The starting design is a 94-residue, three-helix minibinder against 2-deoxyglucose-6-phosphate phosphatase.

Target sequence: MTSTVPAAGSLPHAHRTARTAQAAPPGGASLDAVLLDMDGTLVDTEGFWWDAECEAFAGLGYALDESWRHVVVGGPMTRSAGFLIEATGADITVPELTVLLNDHFEQRISRDVPLMPGVERLLAELTEQDVPAALVSASHRRIIDRVLDSIGAQHFRLTIAGDEVEHSKPHPEPYLRAAAGLGADPVRCAVIEDTTTGVASAQAAGCPVVAVPSVAPIPPGDGRTVVASLEEVDLAFLRKLIK

Starting binder: MTREEKRQKELEMWEKQKEIFKKNFKADNGPYEDRAKLLIEYYKKLLETKDPKEKKKFELIVRYLFKELEEMAKDALEVFEWLDEQIEKVKKQS

Co-folded model of the target and the binder:
């Protein structure tokens, strides 16, 4: 699948950033790396977790109340699992349900992993320009590896899974580990995130942040730049974030 | 850059990140406020409903949201503690 995606006389992604005129930031600081969240940022998979919950409980003989979706969406799997077990009365433990949920989710992403708009172009640009990139996800290693088969592992010099850190987002550990693994200074690492929890993690690590909200709004604030879509983000944009 | 200039710049960076985190924590429509509003909404529903089935549903949601807020507060405290530790480490380098 090396189709030059736009067949109609398209230009390379690097060419688009060159057209936007890459100027060094005032003061001479340079971008060391780009650190990228996965779910809701690169891939449009947030809805698949609710589908997995519905499918798992259907297999147990229960139909979930759609009104519970807004209560549990975006929360940690162990707490949402516990809530749904109690709400249904299902005779299953949280660990047992978690296995079922991961199995259903994995089956779903084996069929396709929809990408957020602008992702392919941005990742290609980072790779073409030899900009270090890391994937930093709250998802477990097995899920990340399946998603990498779709988005292309070659774009990332390292990946950090949620089960590989002691403290999850909003703690800065995941982004600090990513920066350290790339030999990068966090203040010169641009983070791309879709949630307030992830933005808080990146900011606590000292990283400038591009926020691209997916399921909930992210208010503007110091140290972050809010965009509607990764279609607005290229390498020149990311370099301007470095002070 | 001298060692002292580098240390001062690092201290300024951590103090700035602590202030940013505090502002985000306090922001109107930030994550705490959004979940707290939802908790209050369902607690009002719990107090107003006469339907035993709805009452049980709302009670469950209220308990879940309270737990969510408790965990968010614990997470925020850990981040503040971590930031304070970084600030203290830099101060002790002198």
């Amino acid at each position: 699948m090396t189709s030059t995606v736009p067949a109609a006389g398209s230009l390379p992604h690097a060419h688009r950033t060159a057209r936007t005129a890459q100027a060094a930031p005032p003061g001479g600081a340079s971008l060391d790396a780009v650190l990228l969240d996965m779910d809701g940022t690169l891939v449009d998979t947030e809805g698949f977790w609710w589908d997995a919950e519905c499918e798992a409980f259907a297999g147990l003989g229960y139909a979930l109340d759609e009104s519970w979706r807004h209560v549990v969406v975006g929360g940690p799997m162990t707490r949402s699992a516990g809530f749904l077990i109690e709400a249904t009365g299902a005779d299953i433990t949280v660990p047992e349900l978690t296995v079922l949920l991961n199995d259903h989710f994995e089956q779903r992403i084996s069929r396709d992993v929809p990408l957020m708009p602008g992702v392919e172009r941005l990742l290609a640009e980072l790779t073409e320009q030899d900009v270090p990139a890391a994937l930093v996800s709250a998802s477990h290693r097995r899920i990340i590896d399946r998603v990498l088969d779709s988005i292309g592992a070659q774009h990332f010099r390292l990946t950090i899974a949620g089960d590989e850190v002691e403290h999850s987002k909003p703690h800065p550990e995941p982004y600090l580990r990513a920066a350290a693994g790339l030999g990068a200074d966090p203040v010169r690492c641009a983070v791309i995130e879709d949630t307030t929890t992830g933005v808080a993690s990146a900011q606590a690590a000292g990283c400038p942040v591009v926020a691209v909200p997916s399921v909930a709004p992210i208010p503007p604030g110091d140290g972050r730049t809010v965009v509607a879509s990764l279609e607005e983000v290229d390498l020149a944009f990311l370099r301007k974030l470095i002070k | 850059m001298t060692r002292e200039e580098k240390r001062q710049k690092e201290l300024e960076m951590w103090e700035k990140q602590k202030e940013i985190f505090k502002k985000n924590f306090k922001a109107d429509n930030g994550p705490y406020e959004d979940r707290a509003k939802l908790l209050i909404e369902y607690y009002k529903k719990l107090l107003e409903t006469k339907d035993p089935k709805e009452k049980k549903k709302f009670e469950l949601i209220v308990r879940y949201l309270f737990k969510e807020l408790e965990e968010m507060a614990k997470d925020a405290l850990e981040v503040f503690e971590w930031l304070d530790e970084q600030i203290e480490k830099v101060k002790k380098q002198s």

All structures here, and every verdict on how an edit affects binding, are computed rather than measured.

Helix 1 lies along target A200, Q203, G206 and D222, while helix 2 hydrogen-bonds to target H70 and the V71 backbone. On helix 3, binder L60, I61 and Y64 cover a patch around target V71 and F83. Further along, binder V79 and W82 meet the target's P170–P172 loop. Each step edits the baseline, the best design so far.

## Step 1: position 75

D to E at position 75 is predicted to impair binding. D75, on helix 3, rests against target P170. The edit keeps the charge and adds a methylene, so the extra length may fit poorly, but the variant has no reliable pose to confirm this.

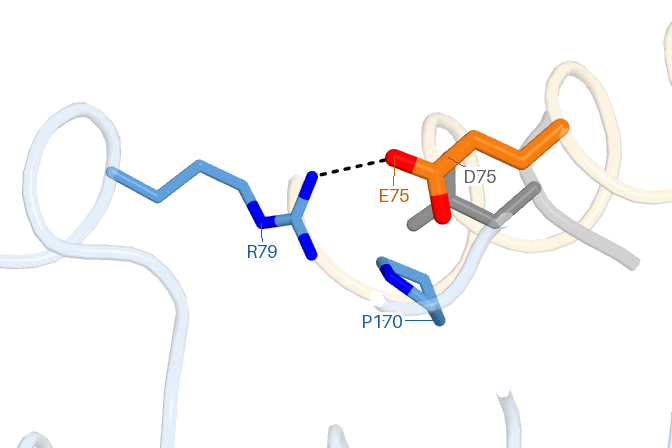
D to E at position 75 near target R79 and P170, with the old side chain gray, the new one orange and target residues blue. Here and below, any dashes link polar atoms that lie close in one sampled model; some don't hold up in repeat predictions, and the text doesn't count them.

## Step 2: positions 13, 21, 64 and 71

M to L at position 13, F to I at 21, Y to F at 64 and E to K at 71 together score below the baseline. Originally, M13 touches target V187, F21 touches target A200, and Y64 and E71 both meet target R79. A lysine might repel that arginine, but the variant's placement is uncertain and no edit can be singled out.

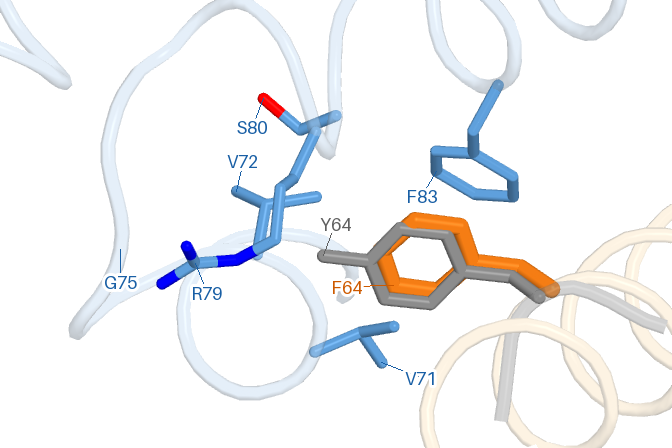
Y to F at position 64, with target V71, V72, R79 and F83.

## Step 3: positions 20, 38, 61 and 78

I to Y at position 20, L to H at 38, I to M at 61 and E to M at 78 give a poorer predicted binder. In the baseline, I20 lies against target D222 and I61 against target V71 and F83, while L38 and E78 only graze the target. The variant cannot be placed reliably, leaving the cause open.

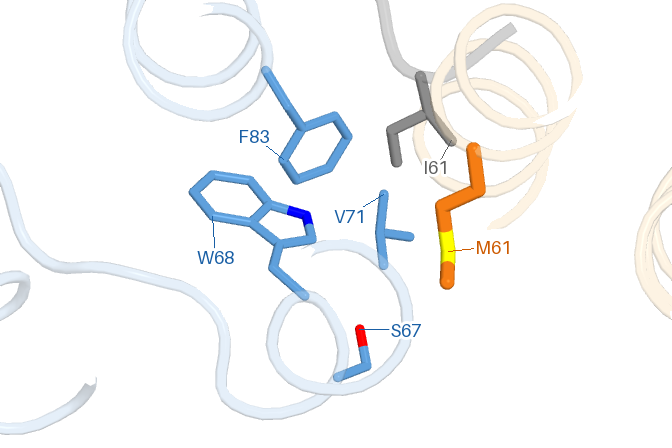
I to M at position 61, with target S67, W68, V71 and F83.

## Step 4: position 64

The predicted effect of Y to H at position 64 is negative. The tyrosine sits among target V71, V72, R79 and F83. A smaller, more polar ring probably covers this largely nonpolar patch less well, though no dependable pose shows it.

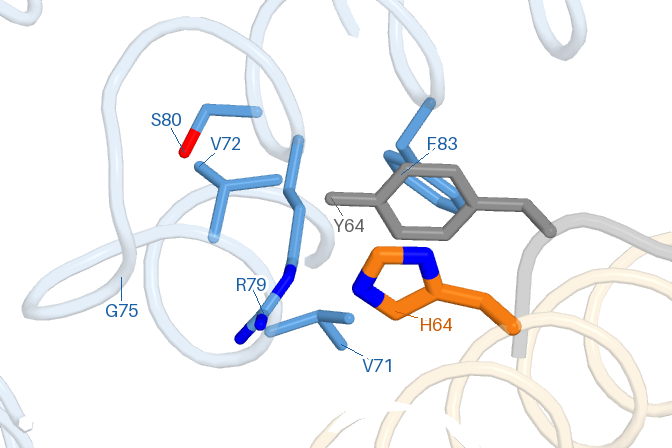
Y to H at position 64, with target V71, V72, R79 and F83.

## Step 5: position 14

W to Y at position 14 is predicted to be tolerated. W14, on helix 1, only brushes target A204 and A205, and the tyrosine makes no lasting contact, suggesting a peripheral site. Binder Q17 gains a hydrogen bond to the target A204 backbone, while I20 loses its packing against target D222. The baseline keeps W14.

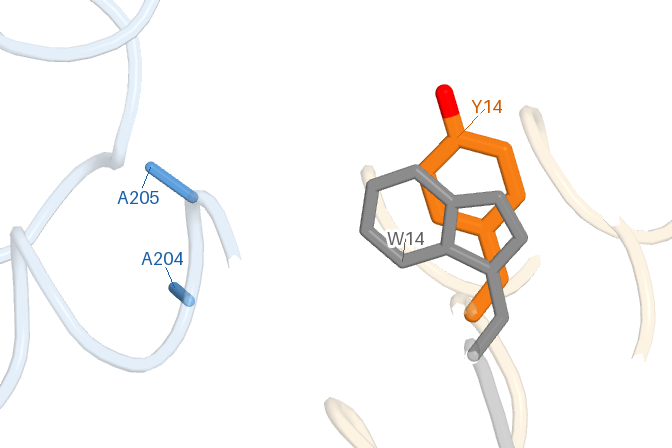
W to Y at position 14, beside target A204 and A205.

## Step 6: position 20

I to R at position 20 is predicted to be severely damaging. I20 contacts target D222, so a salt bridge might seem within reach, yet the variant finds no convincing pose. A compact nonpolar side chain may suit this spot better than a long charged one.

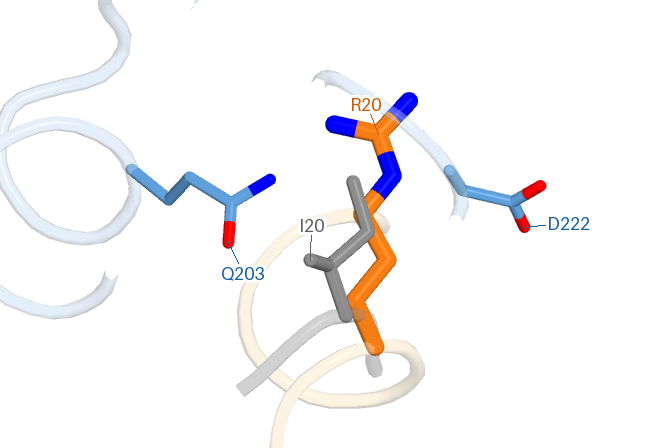
I to R at position 20 near target Q203 and D222, with the variant laid onto the earlier pose.

## Step 7: position 83

L to F at position 83 is predicted to improve binding. The leucine, on helix 3, scarcely reaches target A204, whereas the larger ring settles against it, plausibly filling a gap. Binder N24 gains a hydrogen bond to the target D222 backbone, and D28 gains packing with target T196 and a salt bridge with R224. Binder Q17 and P31 lose some packing. The edit joins the baseline.

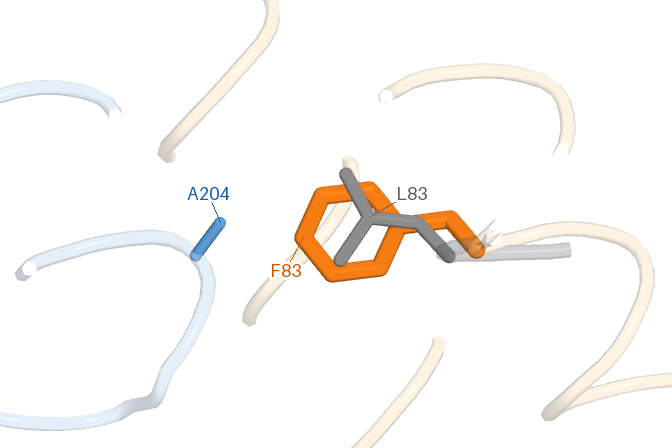
L to F at binder position 83, beside target A204.

## Step 8: position 82

W to E at position 82 scores far below the baseline. The tryptophan spans target H171, P172 and L176. Glutamate keeps only H171, albeit with a hydrogen bond, and the binder shifts, losing the contact between its F21 and target A200. One polar bond apparently cannot replace a broad aromatic face.

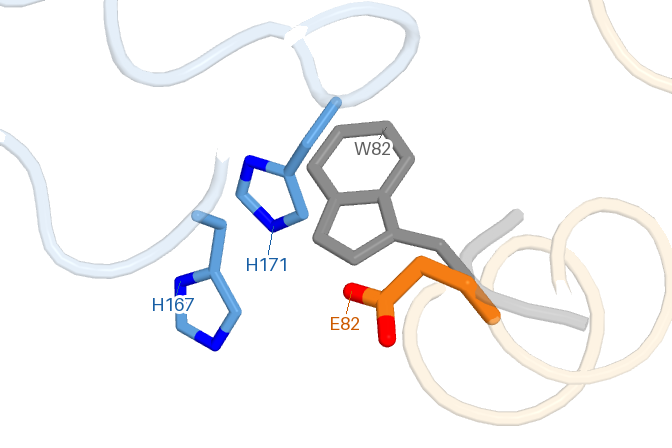
W to E at position 82 near target H167 and H171, with the old binder laid onto the new pose.

## Step 9: position 24

N to H at position 24 is predicted to impair binding. N24, on helix 1, hydrogen-bonds to target Q203 and the D222 backbone and leans on R224. Histidine makes neither bond and lies against target Q203 and A204. The binder moves and its F21, D28 and D75 lose contacts, suggesting that the rigid ring fits the original arrangement poorly.

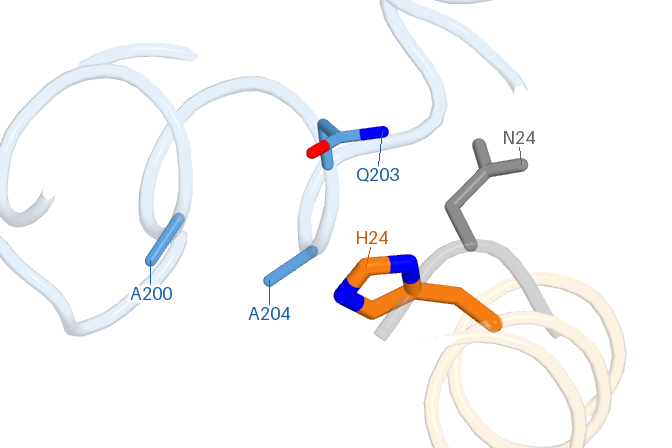
N to H at position 24 near target A200, Q203 and A204, with the old binder laid onto the new pose.

## Step 10: position 64

Y to E at position 64 gives a much poorer predicted binder. Glutamate still touches target V71, R79 and F83, so the list of neighbors does not explain the drop. The likely cost is a charge replacing a ring against nonpolar side chains, even with R79 nearby. Farther away, binder N24 and D28 lose contacts.

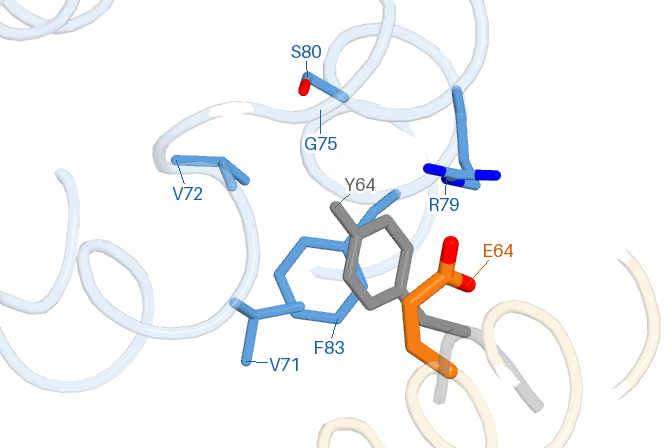
Y to E at position 64, with target V71, V72, R79 and F83.

## Step 11: position 79

V to A at position 79 has a strongly negative predicted effect. Valine presses against target P170, while alanine merely skims H171. The pose changes, and binder F21 leaves target A200. The valine's two methyl groups may help seat helix 3 on this loop.

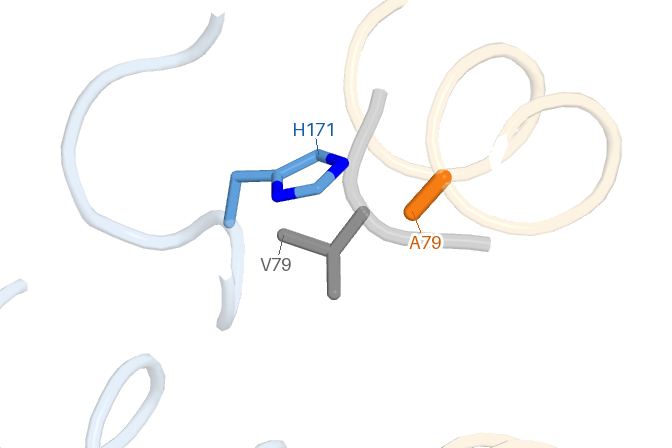
V to A at position 79 near target H171, with the old binder laid onto the new pose.

## Step 12: positions 20, 38, 61 and 92

I to S at position 20, L to A at 38, I to V at 61 and K to R at 92 together score far below the baseline. S20 loses a faint contact with target D222, and A38, on helix 2, no longer reaches target H70. V61 still meets target V71 and F83, and position 92 has no steady contact either way. Trimming three nonpolar side chains probably thins the interface, but their shares are unknown.

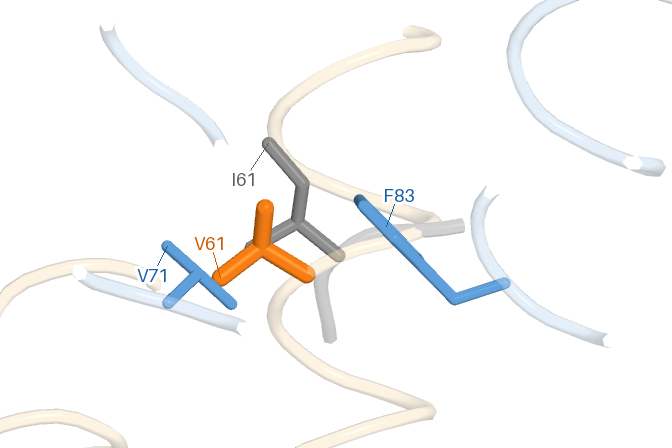
I to V at position 61, with target V71 and F83.

## Step 13: position 17

Q to R at position 17 is predicted to be advantageous. The glutamine, on helix 1, only grazes target residues Q203 to G206, whereas arginine rests against G206. It forms no salt bridge, so reach may matter more than charge. Binder F21 and P31 gain contacts with target P170 and T196 respectively, while D28 leaves T196. R17 is carried forward.

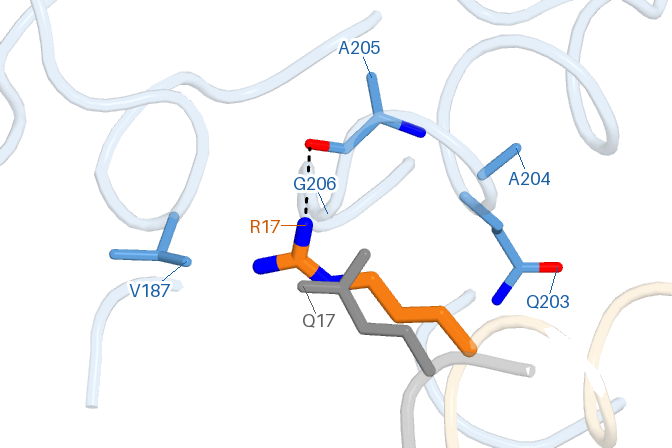
Q to R at position 17, with target V187 and Q203 to G206.

## Step 14: position 64

Y to F at position 64, this time alone, scores about level with the baseline. Phenylalanine keeps the packing against target V71, V72, R79 and F83 but loses a hydrogen bond to R79, and binder E71 trades its salt bridge with that arginine for packing. The ring thus seems to matter more than the hydroxyl, hinting that the other edits caused the drop in step 2. The baseline retains Y64.

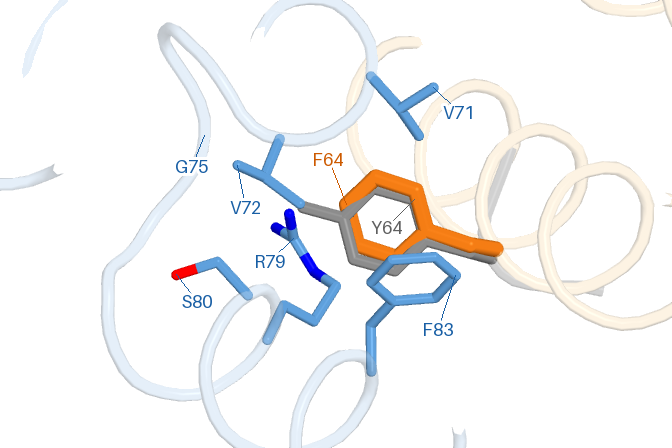
Y to F at position 64, with target V71, V72, R79 and F83.

## Step 15: positions 23, 24, 27 and 68

K to A at position 23, N to L at 24, A to W at 27 and E to Q at 68 together give a better predicted binder. L24 exchanges hydrogen bonds to target Q203 and R224 for packing against T196, V199, A200, P219 and R224. W27 extends from a binder loop onto target P217, I218 and P219, which alanine did not reach.

Position 23 has no stable contact before or after, and Q68 leaves target R79 to brush V71 and V73 to G75. The new nonpolar packing is the likeliest source of the gain, although no edit is tested alone. All four are kept.

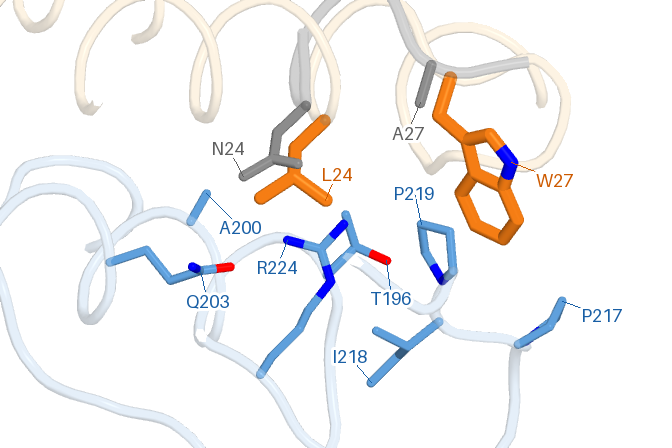
N to L at position 24 and A to W at position 27, with target T196, A200, P217, I218, P219 and R224.

## What the predictions favor

The best design is the one from step 15: MTREEKRQKELEMWEKRKEIFKALFKWDNGPYEDRAKLLIEYYKKLLETKDPKEKKKFELIVRYLFKQLEEMAKDALEVFEWFDEQIEKVKKQS

It carries the new residues R17, A23, L24, W27, Q68 and F83, scores far above the start in predicted binding, and has a confidently modelled interface.

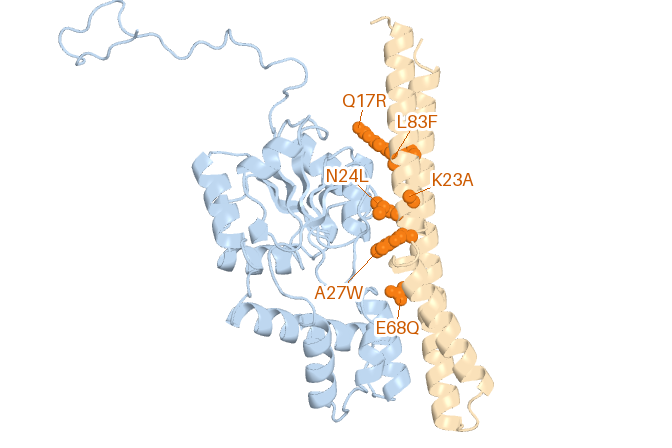
The final complex, with the target pale blue, the binder pale orange and side chains that differ from the start as orange spheres.

The predictions favor well-fitted nonpolar side chains on three target surfaces. The patch around target V71 and F83 prefers tyrosine or phenylalanine at binder position 64, flanked here by L60 and I61. The target's P170–P172 loop favors the branched V79 and the broad W82. The surface around target A200, A204 and P219 suits phenylalanine at binder position 83 and, as part of a combined change, L24 and W27, with the long R17 reaching target G206.

Polar contacts accompany this packing in the best design. Binder K57, R63 and E71 pair with target D65, E86 and R79, and binder R35 and Y42 hydrogen-bond to target H70.

The predictions argue against glutamate at binder positions 64, 75 or 82, histidine at 24 or 64, arginine at 20, alanine at 79, and shrinking 20, 38 and 61 together. An opposite charge nearby on the target is not, by itself, a reason to give up nonpolar packing.